The target is a CRM domain-containing protein from Eubacteriales, a member of a family known for binding RNA. Its binding site here consists mainly of one face of a helix and a neighboring loop, with strand residues at the edge.

Target sequence: MTSKQRTELKAQAMKLDSIFQIGKSSLTPQSIEAIRAALKARELIKINVLKNCDDDTNELANLIAERTGAEVVQVIGKKIILYKQNMQKLEKRRLAEKRAEKKKEAAKKRARENKRGTKSEWTRADSLRKKSQAKKNK

The starting design is a helical minibinder of 92 residues: GGEEEAEREAREIDQVEFLYEVLNAFAEALAEKVRRGEISPREALRYFLEFARNIYAYAYARFRFAGVRRLLRRAVMRALRYFLRLLRRVAR

In silico complex, binder last:
């Protein structure tokens, strides 16, 4: 990881909320697998180390990174920021962006048209999230 | 204002989506361990339920919107059903 890349990831991480907590007993094969799952879902994550963990947070970060194949972006107090590039998810995102662009152009010409009925409960949530982030990220 | 609340709600919805993706990925990892004989289906279920319960309790306490809390519950239940399907396939 380059110094420039690290600086960019640090800036992105400032907006993250931590949703994982680890304590002393949480550094188990199951905990490592849970962190791997989180990195698969999002390439950049923030982990909270509980106060009952007496281990040095920098040492924990290095152990976790080694066991998960991630890189340590930053350690701040009891928080660990990890990054692991997910090439499959990046490629899916690139393809989805291309399809969305084509759909947007087609939708402008054809007015409203119901697309495929493969709806999930997450479709409405995703739309709200994108709209809010686009307005606020300036 | 109203816009700031909408943005906070959208962040909470994104967190639910993230947690759902994590639970599904964890379910797949556990099911693969069962397929390889590294852990039993009973152990895999225990690990999944412990993780799901901790995720649910932590996130529920932090969410401010009742609708998002309901979405969280649905996401966890959906991930559990998915996990049980995976276990059924690999345990046989």
């Amino acid at each position: 990881m380059t110094s420039k890349q690290r600086t960019e990831l640090k800036a992105q991480a400032m907006k993250l909320d931590s949703i994982f907590q680890i304590g002393k007993s949480s550094l188990t094969p199951q905990s490592i697998e849970a962190i791997r799952a989180a990195l698969k879902a999002r390439e950049l994550i923030k982990i909270n180390v509980l106060k009952n963990c007496d281990d040095d947070t920098n040492e924990l970060a290095n152990l976790i990174a080694e066991r998960t194949g991630a890189e340590v972006v930053q350690v701040i107090g009891k928080k660990i920021i990890l990054y692991k590039q997910n090439m499959q998810k990046l490629e899916k995102r690139r393809l989805a962006e291309k399809r969305a662009e084509k759909k947007k152009e087609a939708a402008k010409k054809r007015a409203r048209e119901n697309k495929r009925g493969t709806k999930s409960e997450w479709t409405r949530a995703d739309s709200l999230r994108k709209k809010s982030q686009a307005k606020k990220n300036k | 204002g109203g816009e700031e609340e909408a943005e906070r709600e959208a962040r909470e919805i994104d967190q639910v989506e993230f947690l759902y993706e994590v639970l599904n990925a964890f379910a797949e990892a556990l099911a693969e361990k069962v397929r390889r004989g590294e852990i039993s289906p009973r152990e895999a279920l225990r690990y999944f339920l412990e993780f799901a319960r901790n995720i649910y309790a932590y996130a529920y306490a932090r969410f401010r919107f009742a609708g998002v809390r309901r979405l969280l519950r649905r996401a966890v239940m959906r991930a559990l059903r998915y996990f049980l399907r995976l276990l059924r396939r690999v345990a046989r």

Every structure described here, and every gain, loss or tie in binding, is a computational estimate and not a measurement.

The target loop offers hydrophobic I19 and F20, while the target helix presents small alanines, A34, A37, A38 and A41, bordered by polar Q30, E33, K40 and R42. The binder covers the hydrophobic patch with F18, L19, V22 and F26 from helix 1 and F51, I55 and Y58 from helix 2. Its D14 and E21 form salt bridges with target R42. Each variant is made from the best design so far, called the working design, and compared with it.

The variant Y20->L replaces a tyrosine in binder helix 1 that has no lasting contact with the target. Computationally, it binds comparably to the starting design, which remains the working design. Leucine makes no lasting contact either, which probably explains the indifference.

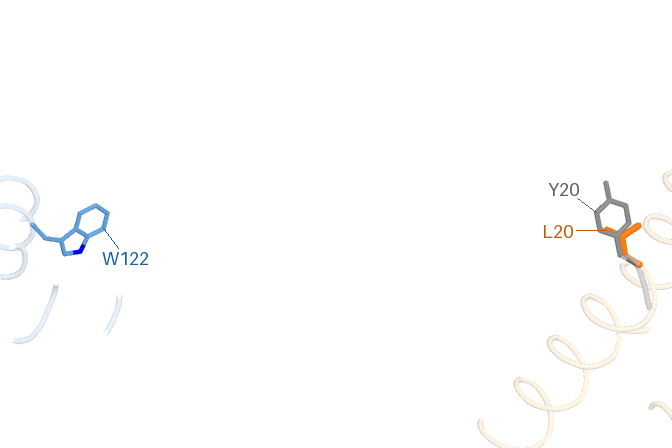
Y20->L near target W122, with the old side chain in gray, the new one in orange and the target residue in blue. Dashes in these pictures mark polar contacts in a single prediction; only those that persist from model to model count as bonds in the text.

In A25->N/G67->R, the helix 1 alanine being replaced rests on target A37, and the helix 3 glycine lies outside the interface. This variant is predicted to bind far better and becomes the working design. The binder shifts, and its N25 packs against target A37 and K40 while hydrogen bonding to the A37 backbone. Binder R67 finds no steady partner. The new hydrogen bond is the likelier source of the gain, although the mutations are not tested separately.

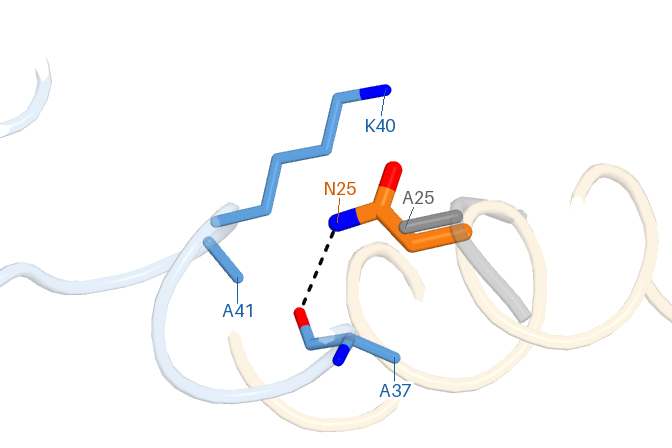
A25->N beside target A37, K40 and A41.

Y47->H changes a helix 2 tyrosine that lies against target Q30 and hydrogen bonds to it. The mutation is thought to leave the binder just as able to bind, and is not kept. Histidine preserves both interactions, so either polar ring seems to serve, although binder K33 loses touch with target E33.

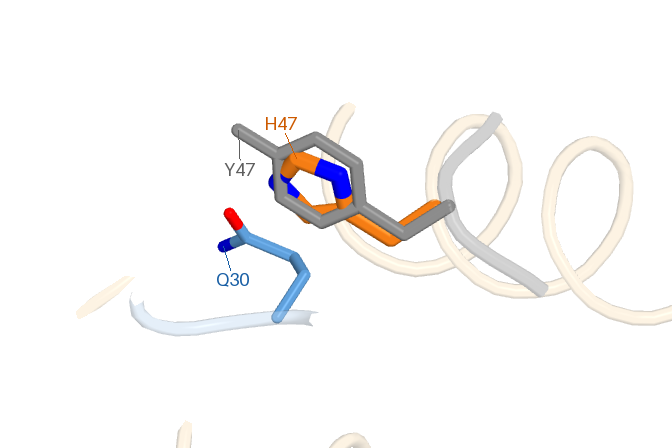
Y47->H beside target Q30.

V34->I enlarges a helix 1 valine that does not engage the target. In the calculations, this variant binds on a par with the working design and is set aside. Isoleucine also stays clear of the target, so its extra carbon presumably adds nothing to the interface.

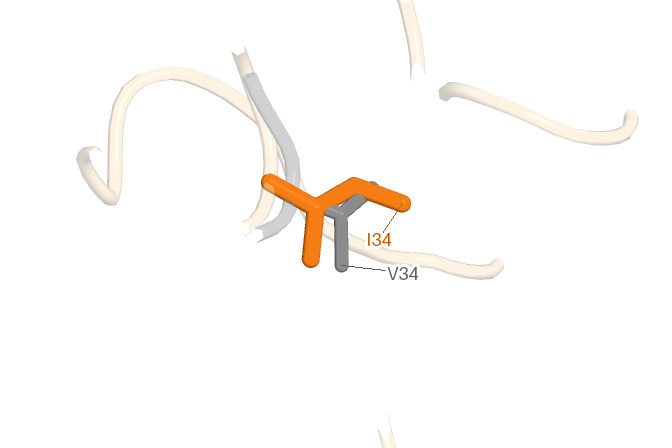
V34->I, with the old binder laid onto the new pose and no target residue near enough to draw.

E17->R reverses the charge of a helix 1 glutamate that only grazes target R42. Predicted binding is about the same, and the glutamate stays. Arginine forms no persistent contact, suggesting that this position is too peripheral for its charge to matter much.

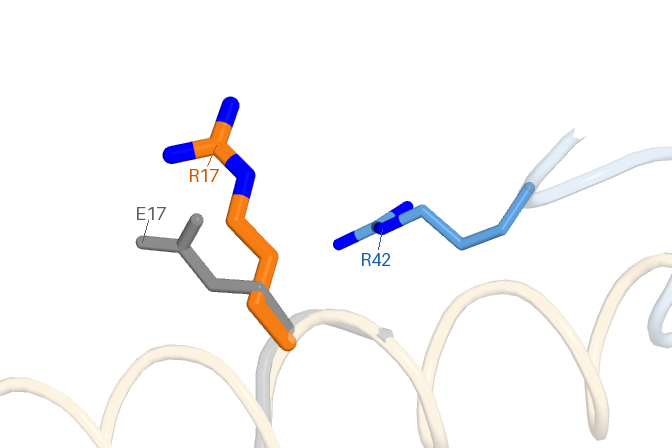
E17->R near target R42.

D14->Q removes the charge from a helix 1 residue that forms a salt bridge with target R42. The variant is expected to bind about as well as the working design and is not adopted. Glutamine only brushes R42, and binder F18 loses contact with target I45. The bridge appears dispensable, perhaps because binder E21 also pairs with that arginine.

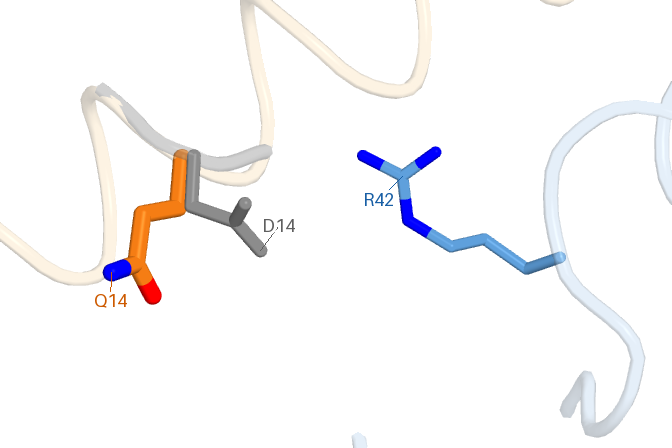
D14->Q beside target R42.

F18->N/Y47->N exchanges two aromatic residues for small amides. Binder F18 sits among target I19, A38, A41, R42 and I45, while binder Y47 packs and hydrogen bonds with target Q30. Computed binding is far worse, and the pair is dropped. No reliable pose emerges, so new contacts cannot be described. Losing the hydrophobic bulk of F18 is a plausible cause, but the change at position 47 may contribute.

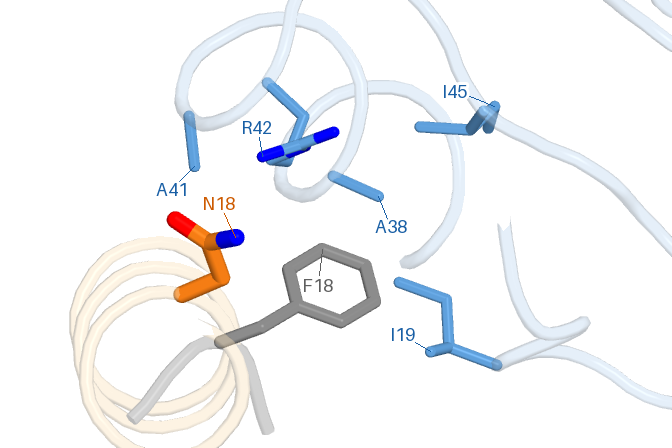
F18->N among target I19, A38, A41, R42 and I45.

N25->D/R62->K alters the asparagine bonded to the backbone of target A37, together with a helix 2 arginine that leans on target I19. This variant is predicted to bind far worse and is discarded. In a shifted pose, binder K62 still touches I19 and adds a hydrogen bond to the backbone of target S18. Binder D25 still packs against target A37 and K40, but its backbone bond is gone. Unlike asparagine, charged aspartate cannot donate a hydrogen bond to a carbonyl, which may explain the decline, though an effect of K62 cannot be excluded.

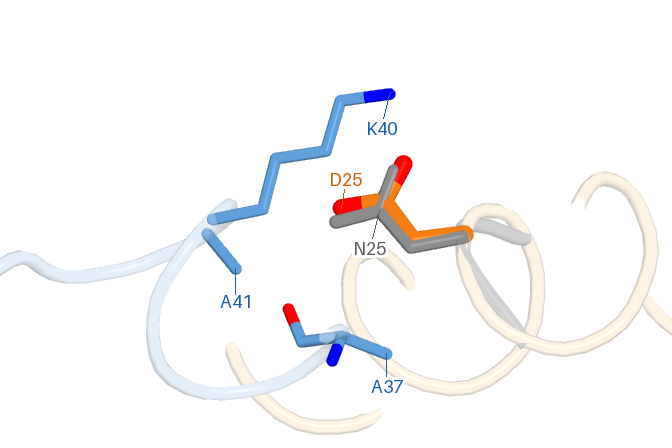
N25->D beside target A37, K40 and A41.

Q15->L replaces a helix 1 glutamine that hydrogen bonds to target D17 and touches target I19. The mutation is thought to leave binding much as it was, and is not retained. The pose moves, leucine rests on both target residues, and binder F18 parts from target I45. New packing may roughly offset the lost hydrogen bond.

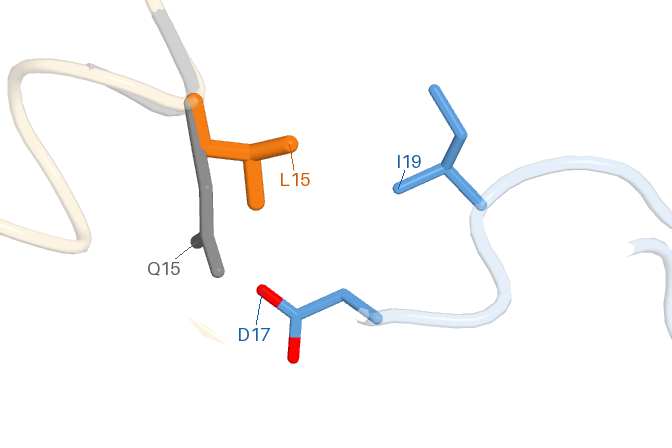
Q15->L beside target D17 and I19, with the old binder laid onto the new pose.

F51->D puts an acid in place of a helix 2 ring that packs against target F20 and A34. Computationally, the variant binds far less favorably, so phenylalanine stays. Aspartate scarcely reaches A34 and no longer contacts F20. The likely penalty is twofold: hydrophobic packing is lost, and a charge that prefers water faces a nonpolar surface.

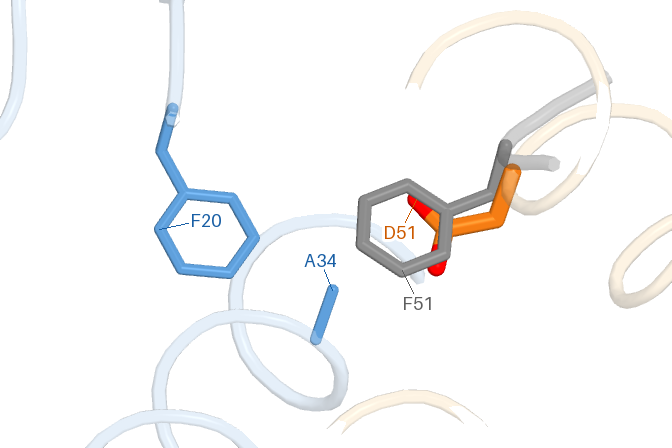
F51->D beside target F20 and A34.

N25->L/A29->H changes two helix 1 residues, the asparagine bonded to the backbone of target A37 and an alanine touching target E33. The prediction is weaker binding, and neither mutation is kept. Binder L25 lies against target A37, K40 and A41, and binder H29 hydrogen bonds to E33. Elsewhere, binder F18 and K33 lose contact with target I45 and E33, respectively, and binder Y47 loses its hydrogen bond to target Q30. Leucine cannot make the backbone bond of asparagine, and the added contacts apparently fail to repay the combined losses.

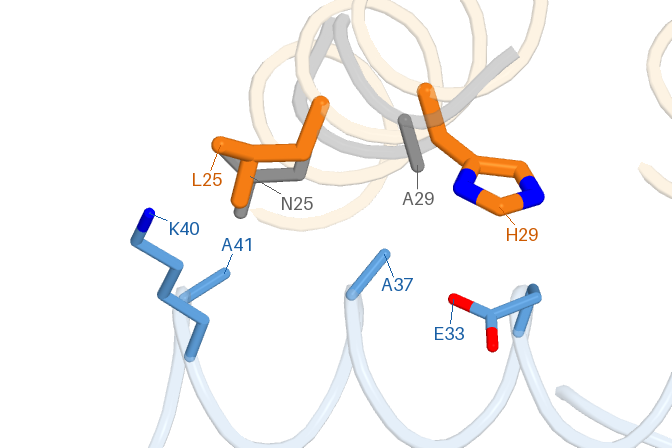
N25->L/A29->H along target E33, A37, K40 and A41.

K33->R keeps the positive charge of a helix 1 lysine that rests against target E33. The variant is expected to be just as able to bind, and the working design is unchanged. Arginine only skims target Q30, and binder A29 also loses contact with E33, suggesting that packing at this edge contributes little.

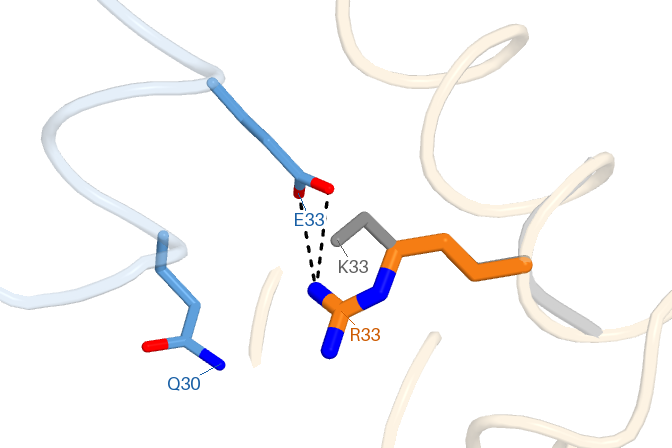
K33->R near target Q30 and E33, with the old binder laid onto the new pose.

F18->M/L19->F changes neighbors in helix 1. Both touch target I19, and binder F18 also reaches target A38, A41, R42 and I45. In the calculations, this variant binds worse than the working design and is dropped. The pose shifts, with binder F19 still on target I19 and binder M18 retaining only I19 and R42. Methionine may cover the patch less fully than a ring, or the bulkier residue at 19 may displace the binder; the pair cannot distinguish these explanations.

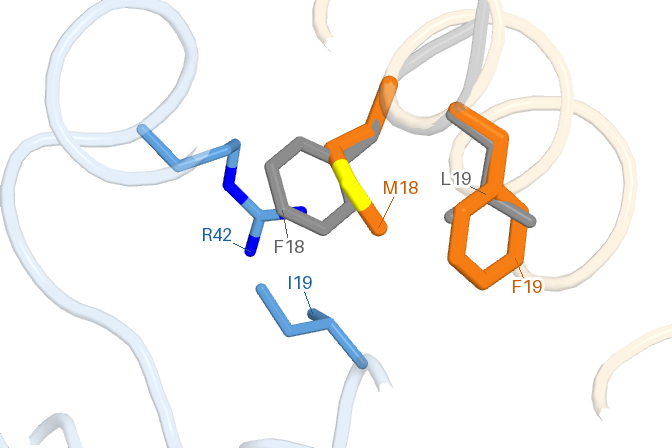
F18->M/L19->F beside target I19 and R42, with the old binder laid onto the new pose.

A59->Q lengthens a helix 2 alanine that has no stable contact with the target. This variant is predicted to bind better and becomes the working design. Glutamine hydrogen bonds to the backbone of target S18 and I19. Binder Y58 gains contact with target F20, while binder F18 loses target A38 and I45. The benefit probably comes from an amide reaching loop backbone groups that alanine cannot engage.

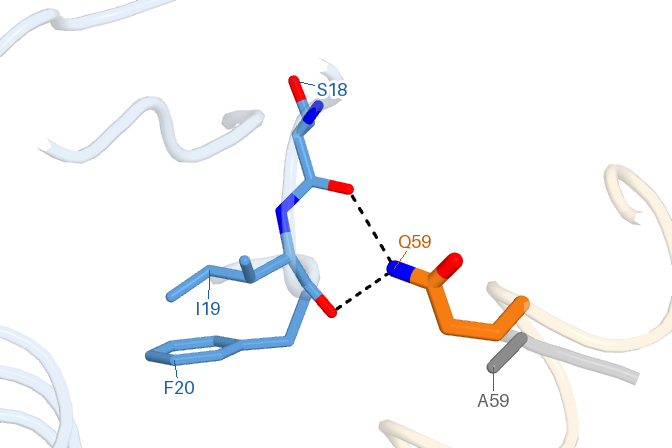
A59->Q beside target S18, I19 and F20.

F51->V trims the helix 2 residue lying against target F20 and A34. The mutation is thought to leave the binder about as able to bind, and is not carried forward. Valine keeps only the A34 contact, and binder E50 gains a hydrogen bond to target Q30, which may compensate. Set beside the aspartate variant, this suggests that nonpolar character matters more than size at position 51.

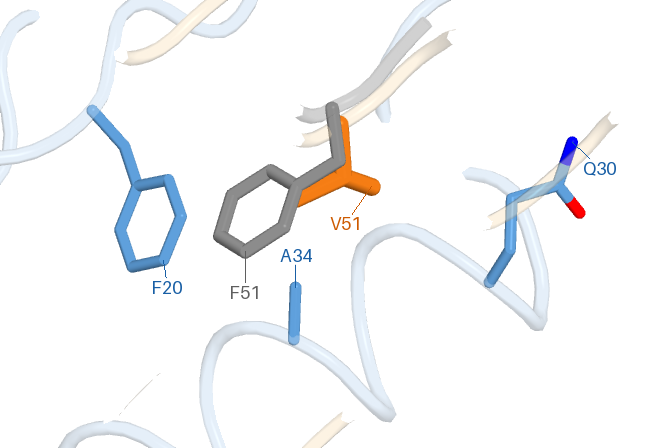
F51->V near target F20, Q30 and A34.

Q59->N shortens the helix 2 amide that bonds to the backbone of target S18 and I19. Computed binding is comparable, so glutamine remains. Asparagine still hydrogen bonds to the I19 backbone, which appears sufficient to preserve the benefit.

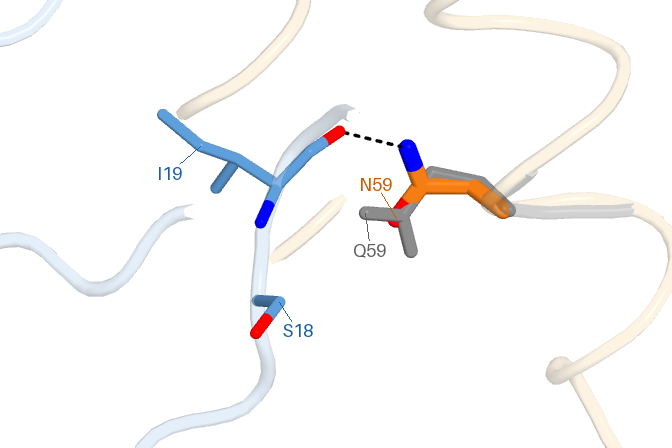
Q59->N beside target S18 and I19, with the old binder laid onto the new pose.

Y47->H returns in the current working design, where the tyrosine touches target Q30 without a hydrogen bond. Predicted binding is about the same, and tyrosine is retained. Histidine keeps the packing and adds a hydrogen bond to Q30, while binder K33 slips away from target E33. A bond at this rim may be worth little because water competes for the same groups.

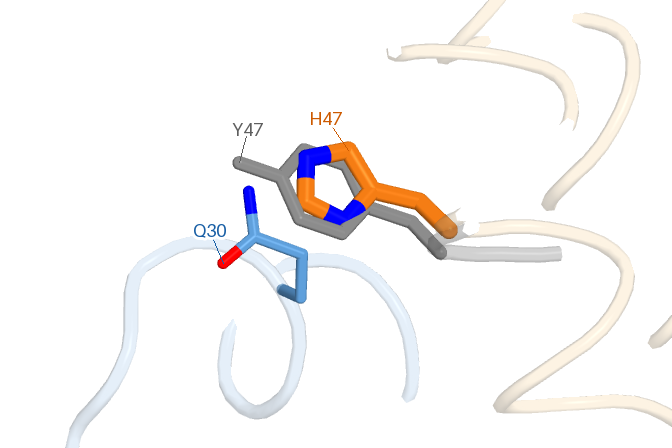
Y47->H in the design carrying Q59, beside target Q30.

L19->V shortens a helix 1 leucine that packs against target I19. The variant is expected to be better able to bind and becomes the working design. Valine itself hardly meets I19, but binder F18 regains target A38 and I45, and binder Q15 hydrogen bonds to the backbone of target S18. Binder K33 loosens from target E33. The smaller side chain plausibly lets its neighbors settle more closely onto the target.

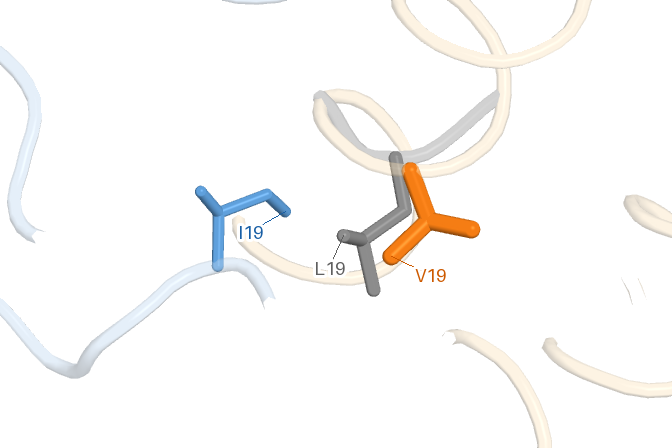
L19->V beside target I19.

K33->H replaces the helix 1 lysine, which now only grazes target E33. Computationally, the variant binds comparably to the working design and is not adopted. Histidine hydrogen bonds to E33, and binder Y47 gains a hydrogen bond to target Q30. Once more, polar contacts at this edge seem to add little.

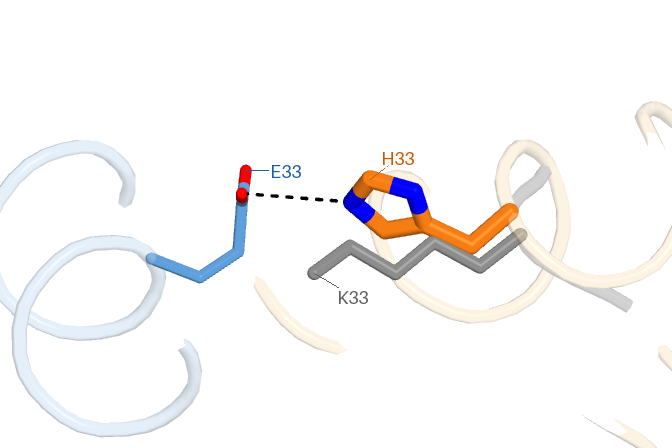
K33->H beside target E33.

The best design overall carries L19->V/A25->N/A59->Q/G67->R. It is predicted to bind far better than the starting design, and its interface is modelled with confidence.

Final sequence: GGEEEAEREAREIDQVEFVYEVLNNFAEALAEKVRRGEISPREALRYFLEFARNIYAYQYARFRFARVRRLLRRAVMRALRYFLRLLRRVAR

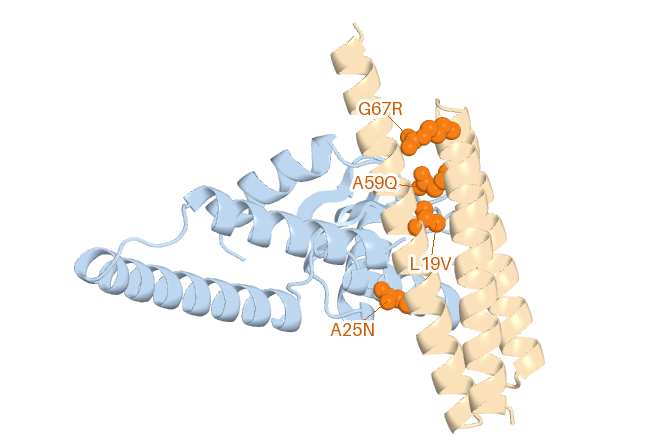
The final complex, with the target in pale blue, the binder in pale orange and the side chains that differ from the start as orange spheres.

For this target, the predictions favor a hydrophobic center flanked by amides that hydrogen bond to the target backbone. Binder F18 spans target I19 and the region around A38, A41 and I45, while binder V22, F26, F51, I55 and Y58 cover the rest of the alanine-rich face and the loop. A large ring appears preferable at binder position 18, although it is only ever changed alongside another residue. Position 51 accepts phenylalanine or valine, and position 19 does better with valine than with leucine. On the flanks, the favored residues are asparagine at 25, directed at the backbone of target A37 and likewise judged only from paired mutations, and glutamine or asparagine at 59, directed at the loop backbone.

Binder D14 and E21 pair with target R42, and binder E28 with target K40, though the D14 bridge can be lost at little predicted cost. Extra hydrogen bonds to target Q30 and E33 bring no clear computed gain. The changes to avoid are an acid at binder position 51 and, on the evidence of paired mutations, loss of the ring at 18, added bulk at 19, and a side chain at 25 that cannot donate a hydrogen bond.